The target is an FeS cluster biogenesis domain-containing protein from Bacillales. Its binding site spans a helix, neighbouring strands and their loops.

Target sequence: MIITPYAAARLSWMIADEPDADKLGIRLIMTTTGCGSYTYSIAITEKDESDRELDVRGIRLFYKHTEEDQLAGILIDCDAATNRFSISHSLPLQTDCPHIN

Starting nanobody sequence: QVQLQESGGGLVQAGGSLRLSCTTSGFTNSAFFVSWFRQAPGEEREFVGAITLRRGKTDYADSVKGRFTISRDNAKNTFYLQMNSLKTEDTAVYYCAKMVIPRPRSGLGYQQYWGQGTQVTVSS

Structure prediction before any mutation:
Amino acid sequence: MIITPYAAARLSWMIADEPDADKLGIRLIMTTTGCGSYTYSIAITEKDESDRELDVRGIRLFYKHTEEDQLAGILIDCDAATNRFSISHSLPLQTDCPHIN
Amino acid sequence: QVQLQESGGGLVQAGGSLRLSCTTSGFTNSAFFVSWFRQAPGEEREFVGAITLRRGKTDYADSVKGRFTISRDNAKNTFYLQMNSLKTEDTAVYYCAKMVIPRPRSGLGYQQYWGQGTQVTVSS
């Protein structure tokens, strides 16, 4: 998993604004779409008793053991021009639509 | 239900000042910040600046640093963009947006909510 420097800075910025910042990290939310794509998103959370923890560029990531393979190849970026987060997979993924004709 | 409404746009001469307001409804216990964006005709939407809710930390695009200031009032539902030393290239529709990273609930993650926009026109 990779978090770009600007994305990490912006995430830290938002977490530091919370009164319980010292307990917080991120969790990825993956939603499979019907055709041609996967969607990922981010939630801010405390660590659960069953969570594993990874430090990525100073950001604490909480995840379940069963999710570990899904983290491989994740890229979290943030567009400095819009502050829009994007979460993508850096490894080649087979999609259902663009090449199935 | 989260809603945003911009106001305060208008016509102003170059070198002048204008203050935009963004009112937001809906309360969340989530981490969020408010951002201002602008879009001129035929151009992509451009980041202007942002402010965090609780600590009031600000960030600005280089093109507006020193001229624009973002603040919020103590009622916590109104965010301001103070624009000074306006230039003709500041002419655009200005949008406020609310960037929310929620605490976990089923199926929800990072969300971005947008207002309808307010026109700012800077004449020479």

The structures and effects described here come from computational prediction, and no binding has been measured. Numbering is sequential along each chain, and residues are the binder's unless assigned to the target. Each variant is compared with the reference, the best design so far, initially the starting nanobody.

## Variant 1

Q: What is the predicted binding consequence of p.Ala31Tyr/p.Thr52His?

A: Greatly reduced binding, so the reference stays. Ala31 in CDR1 originally touches target Glu18, while Thr52 in CDR2 sits against target Trp13 and hydrogen-bonds to target Asp17. Larger rings may crowd this helix, but the variant cannot be placed reliably.

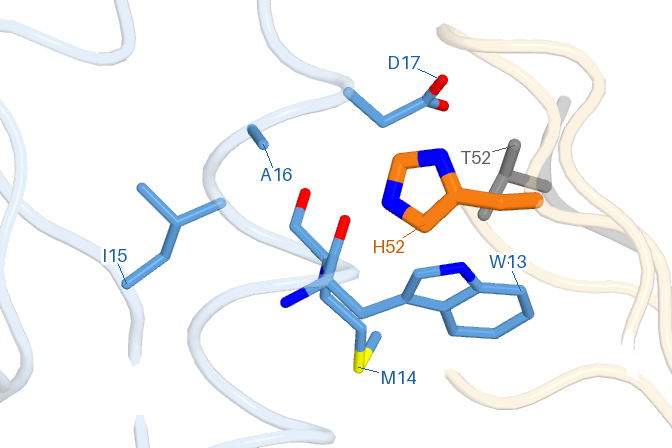
p.Thr52His is overlaid on the reference pose near target Trp13 and Asp17, with the old side chain gray, the new orange and target residues blue. Dashes in these pictures mark polar contacts in a single prediction; the discussion ignores those that don't recur across predictions.

## Variant 2

Q: What does p.Phe33Tyr/p.Gln112Asn do to the modelled strength of the complex?

A: Nothing notable, and neither substitution is kept. In CDR1, Tyr33 preserves the ring's packing against target Trp13, Met14 and Asn83, adding a hydrogen bond to the last. In CDR3, the shorter Asn112 loses a hydrogen bond to target Arg84. The effects may cancel.

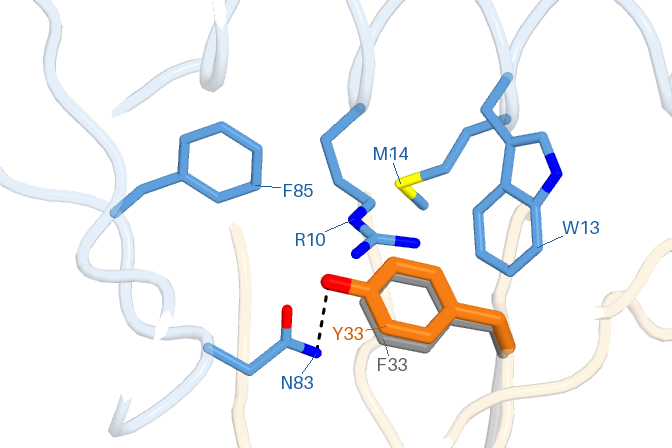
p.Phe33Tyr is shown with target Arg10, Trp13, Met14 and Asn83.

## Variant 3

Q: What's the expected binding outcome of p.Ala50Ser/p.Arg103Trp?

A: A large reduction, so the reference stands. Ala50 in CDR2 originally meets target Trp13, and Arg103 in CDR3 forms salt bridges with target Glu18 and Asp20. Tryptophan cannot supply that charge, a plausible cost, though no dependable pose emerges to separate the substitutions.

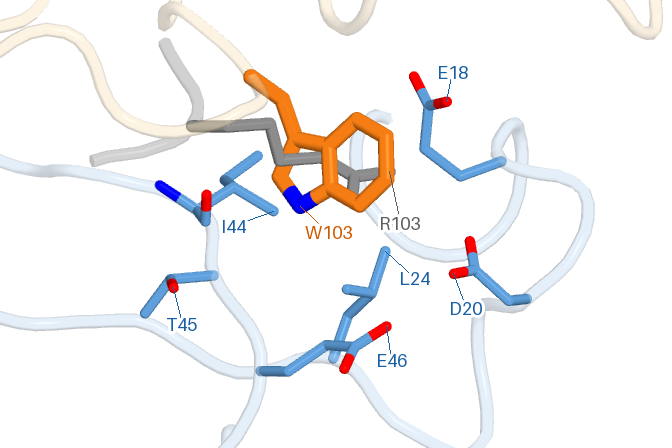
p.Arg103Trp is shown with target Glu18, Asp20, Leu24 and Ile44.

## Variant 4

Q: With p.Thr52Tyr/p.Ile101His, would the binder be expected to hold the target more firmly?

A: No, far less firmly, and both are dropped. In the reference, Ile101 in CDR3 fits a hydrophobic patch of target Met14, Ile42, Ala43 and Ile44. Polar histidine may suit it poorly, and tyrosine may disrupt Thr52's bond to target Asp17. The new pose is uncertain.

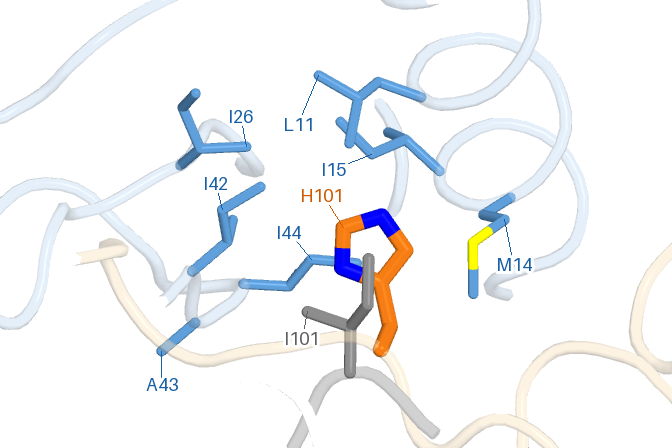
p.Ile101His is overlaid on the reference pose among target Met14, Ile42, Ala43 and Ile44.

## Variant 5

Q: What is the predicted binding consequence of p.Ala31Lys/p.Pro104Ile?

A: Reduced binding, leaving the reference unchanged. Lys31 gains a salt bridge to target Glu18 and reaches target Ile44, which Arg103 no longer contacts. In CDR3, Ile104 only grazes target Thr45, where proline rested. Lost packing or loop rigidity may outweigh the new charge pair.

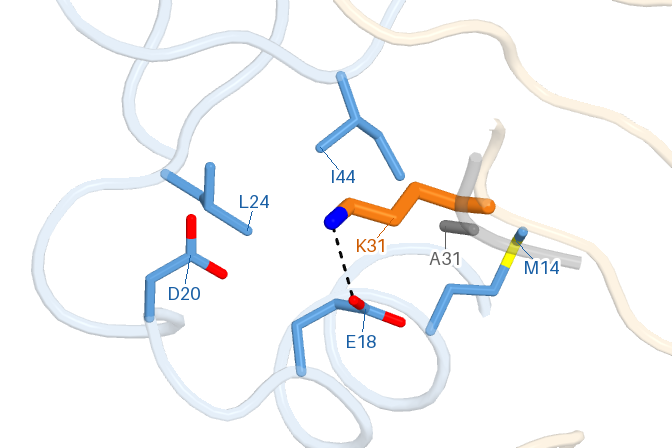
p.Ala31Lys is shown with target Glu18 and Ile44.

## Variant 6

Q: What does p.Ser35Thr/p.Tyr110Ser do to the computed strength of the complex?

A: It strengthens it greatly, and this becomes the reference. In CDR1, Thr35 turns a marginal contact into packing against target Thr82 and Asn83, hydrogen-bonding to the latter. In CDR3, Ser110 gains a side-chain bond to the backbone of target Ile42. Target Phe85 loses the tyrosine but meets Phe33 and Met99. Either substitution could be responsible.

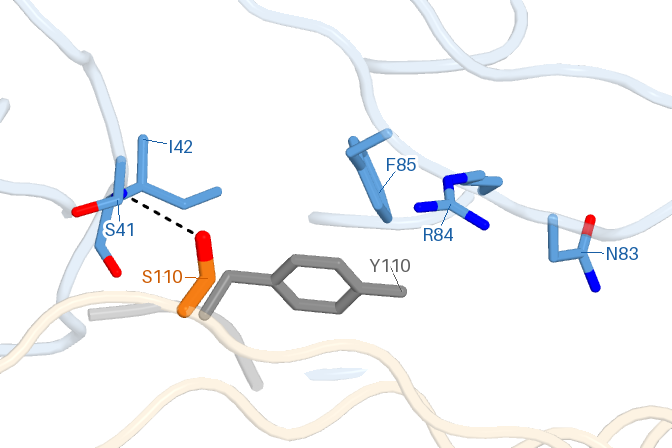
p.Tyr110Ser is shown with target Ser41, Ile42 and Phe85.

## Variant 7

Q: What's the predicted binding outcome of p.Arg54Asn/p.Arg55Tyr?

A: A large reduction, so both CDR2 arginines stay. Their backbones hydrogen-bond to target Asp17, while Arg54 pairs with target Glu18 and Arg55 bonds to the backbone of target Ala16. Removing positive charge beside this acidic stretch probably hurts, although the variant has no trustworthy pose.

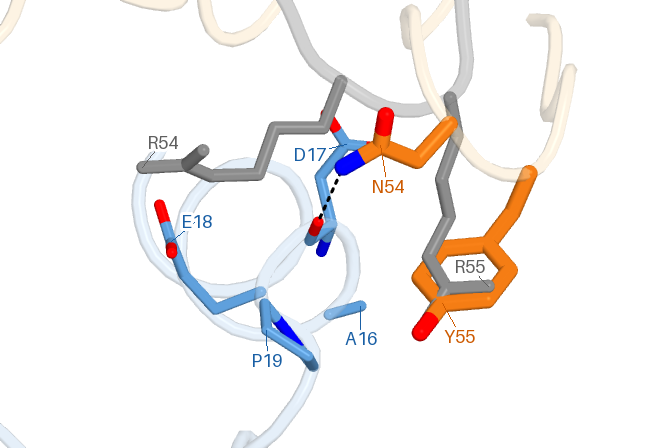
p.Arg54Asn/p.Arg55Tyr is shown with target Ala16, Asp17, Glu18 and Pro19.

## Variant 8

Q: With p.Met99Asn/p.Pro104Asp, would the modelled binder hold on more firmly?

A: Yes, more firmly, and both enter the reference. In CDR3, Asn99 trades methionine's packing against target Met14 and Phe85 for a hydrogen bond to the backbone of target Asn83. Asp104 only skims the target, while neighbouring Pro102 gains contact with target Ala43. The new bond may help, but its effect is not isolated.

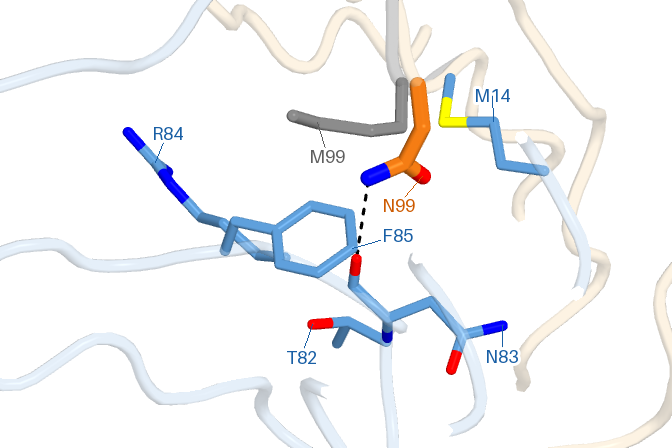
p.Met99Asn is shown with target Met14, Asn83 and Phe85.

## Variant 9

Q: What is the expected binding consequence of p.Thr35His/p.Pro102Asn?

A: Reduced binding, and neither is kept. His35 still bonds to target Asn83. Asn102 retains the backbone bond to target Ile44 but loses target Ala43, and Ser110 releases target Ser41. Replacing proline may loosen CDR3 along this strand.

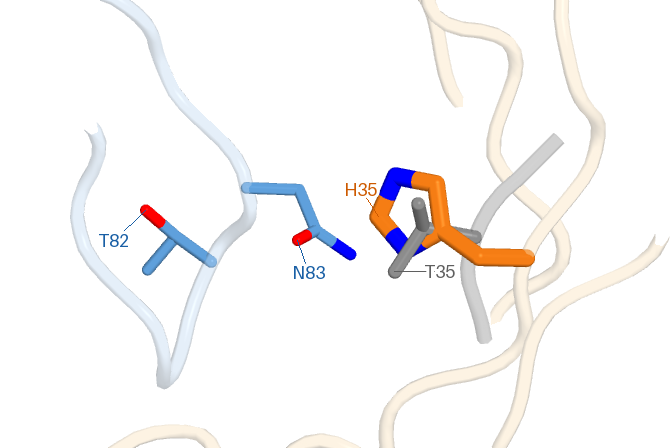
p.Thr35His is shown with target Thr82 and Asn83.

## Variant 10

Q: What does p.Arg55Ser/p.Asn99Phe do to the predicted strength of the complex?

A: It weakens it, so the reference holds. Ser55 bonds to target Asp17 but no longer reaches the backbone of target Ala16. Phe99 regains packing against target Met14 and Phe85 while forfeiting the bond to target Asn83. Hydrophobic contact may not repay these losses.

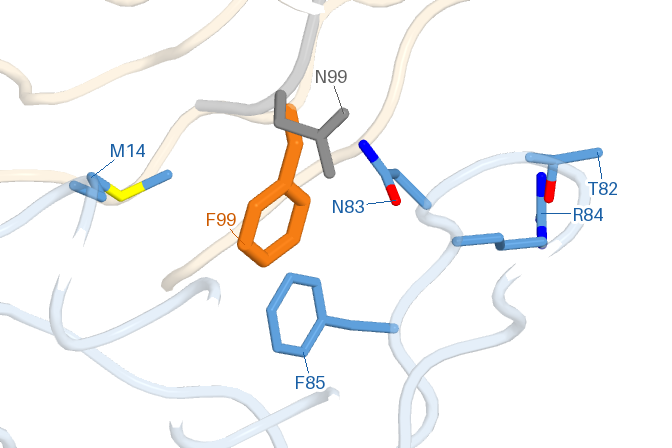
p.Asn99Phe is shown with target Met14, Asn83 and Phe85.

## Variant 11

Q: What's the computed binding outcome of p.Asp104Phe/p.Gly109Gln?

A: No meaningful shift, and the reference stays. Phe104 finds no consistent partner, where aspartate was already marginal. In CDR3, Gln109 rests against target Ser41, which glycine only brushed. Both side chains appear peripheral.

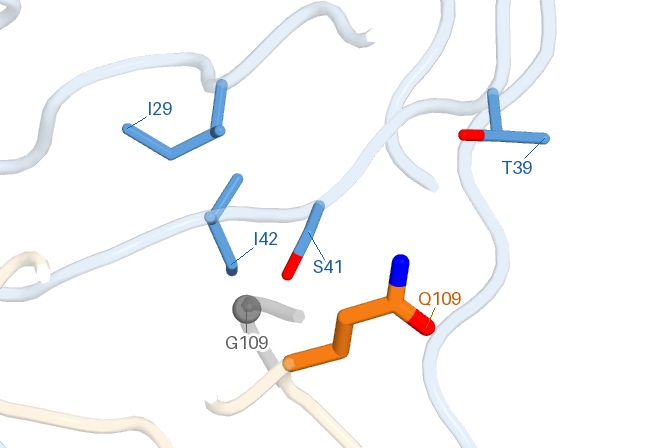
p.Gly109Gln is shown with target Ile29, Ser41 and Ile42.

## Variant 12

Q: With p.Gly56Tyr/p.Gly109Asn, would the binder be predicted to hold on more firmly?

A: No, about as firmly as before, and neither is retained. Position 56 in CDR2 scarcely reaches target Asp17 with either residue. Asn109 hydrogen-bonds to target Ser41, but Ser110 loses its bonds to target Ser41 and Ile42, suggesting an even exchange.

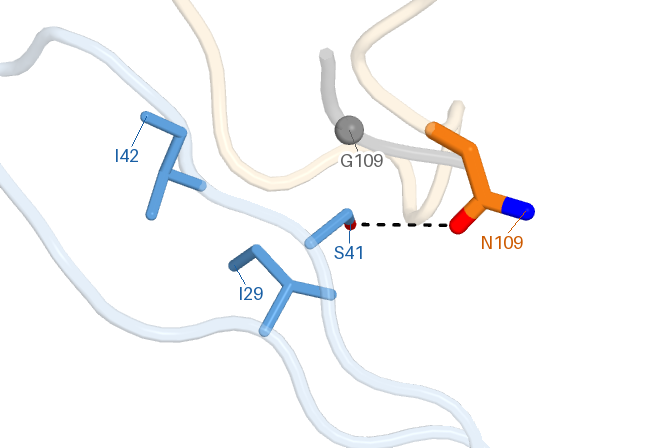
p.Gly109Asn is shown with target Ile29, Ser41 and Ile42.

## Variant 13

Q: What is the modelled binding consequence of p.Ala50Met/p.Ser110Ile?

A: Essentially unaltered binding, so the reference remains. Met50 keeps contact with target Trp13 and adds target Arg10. Ile110 preserves the backbone bonds, swapping serine's side-chain bond to target Ser41 for packing against target Ile42 and Phe85. Phe33 loses target Trp13, perhaps offsetting the gains.

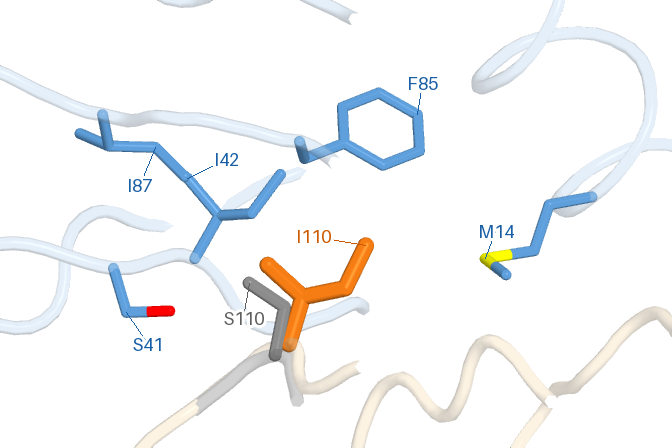
p.Ser110Ile is shown with target Ser41, Ile42 and Phe85.

## Variant 14

Q: What does p.Ile51Pro/p.Asn99Gln do to the expected strength of the complex?

A: It weakens it greatly, and both are discarded. Ile51 hardly contacts target Trp13, so proline may act by distorting the strand entering CDR2. Glutamine may be too long to reproduce Asn99's bond to target Asn83. Without a reliable pose, both explanations are tentative.

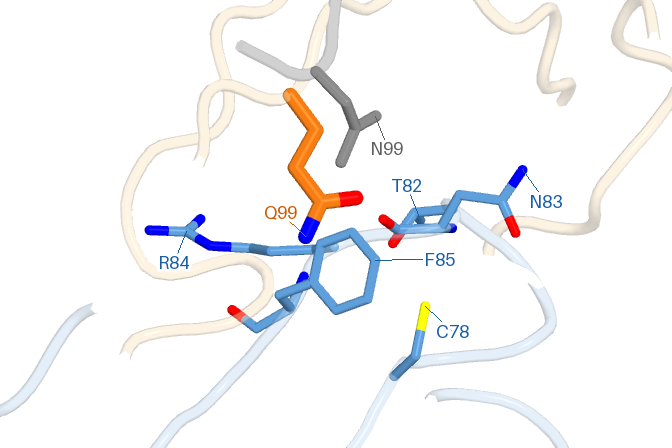
p.Asn99Gln is overlaid on the reference pose near target Asn83, Arg84 and Phe85.

## Variant 15

Q: What's the predicted binding outcome of p.Ala31Met/p.Gly109Asn?

A: No meaningful shift, and the reference is unchanged. Met31 extends beyond target Glu18 to target Met14 and Ile44, and Asn109 leans on target Ser41. Losses elsewhere, including Lys57 against target Trp13 and Pro102 against target Ala43, may balance this.

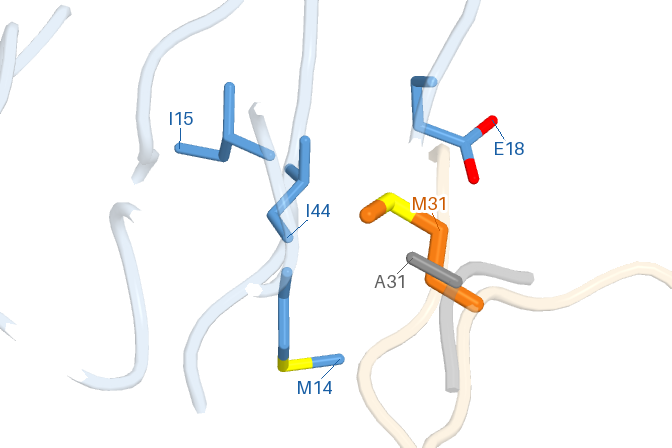
p.Ala31Met is shown with target Met14, Glu18 and Ile44.

## Variant 16

Q: With p.Thr35Ser/p.Ser110Tyr, would the binder be expected to hold on more firmly?

A: Yes, more firmly, making this the reference. Ser35 keeps the hydrogen bond to target Asn83. Tyr110 retains backbone bonds to target Ser41 and Ile42, lies against target Phe85 and bonds to its backbone. This reverses variant 6, yet both steps are favoured. The intervening substitutions at 99 and 104 may change what fits, since the starting Tyr110 lacks that last bond, but the contacts do not settle it.

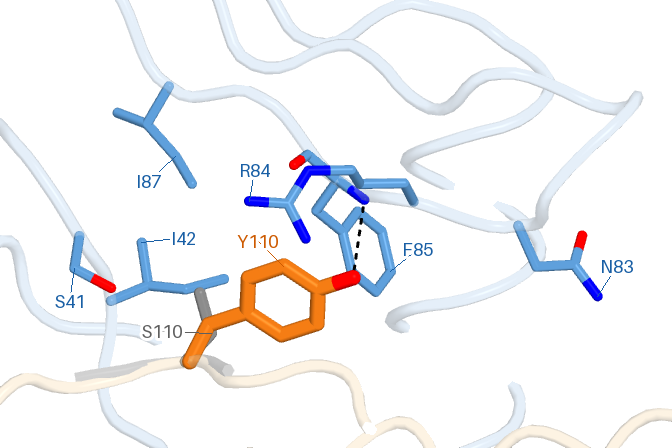
p.Ser110Tyr is shown with target Ser41, Ile42 and Phe85.

## What the target wants

The best design differs from the start only by p.Met99Asn/p.Pro104Asp and is predicted to bind far better.

Final sequence: QVQLQESGGGLVQAGGSLRLSCTTSGFTNSAFFVSWFRQAPGEEREFVGAITLRRGKTDYADSVKGRFTISRDNAKNTFYLQMNSLKTEDTAVYYCAKNVIPRDRSGLGYQQYWGQGTQVTVSS

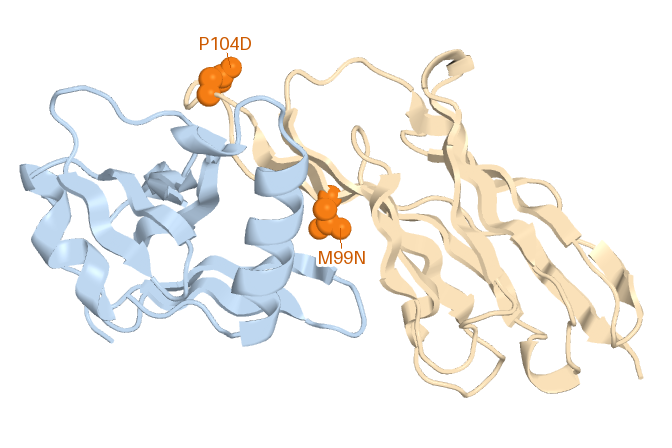
The final complex shows the target in pale blue and the binder in pale orange, with the p.Met99Asn/p.Pro104Asp side chains as orange spheres.

Because the substitutions come in pairs, individual preferences are inferred. Along the target helix, the predictions favour an aromatic ring at binder position 33 against target Trp13 and Met14, and a small hydrogen-bonding residue at 52 beside target Asp17. Arginines at 54, 55 and 103 suit the target's acidic stretch from Asp17 to Asp20, while Asp59 pairs with target Arg10.

Along the target strands, they favour hydrophobic Ile101, rigid Pro102 and backbone pairing from positions 102 and 110. Short polar side chains at 35 and 99 suit target Asn83, and with Asn99 and Asp104 present, Ser35 together with Tyr110 is preferred.

The predictions argue against rings at 52, loss of those arginines, a polar residue at 101, proline at 51 and larger replacements for Asn99. Extra bulk at 31, 56 or 109 brings no predicted gain in the pairs tried.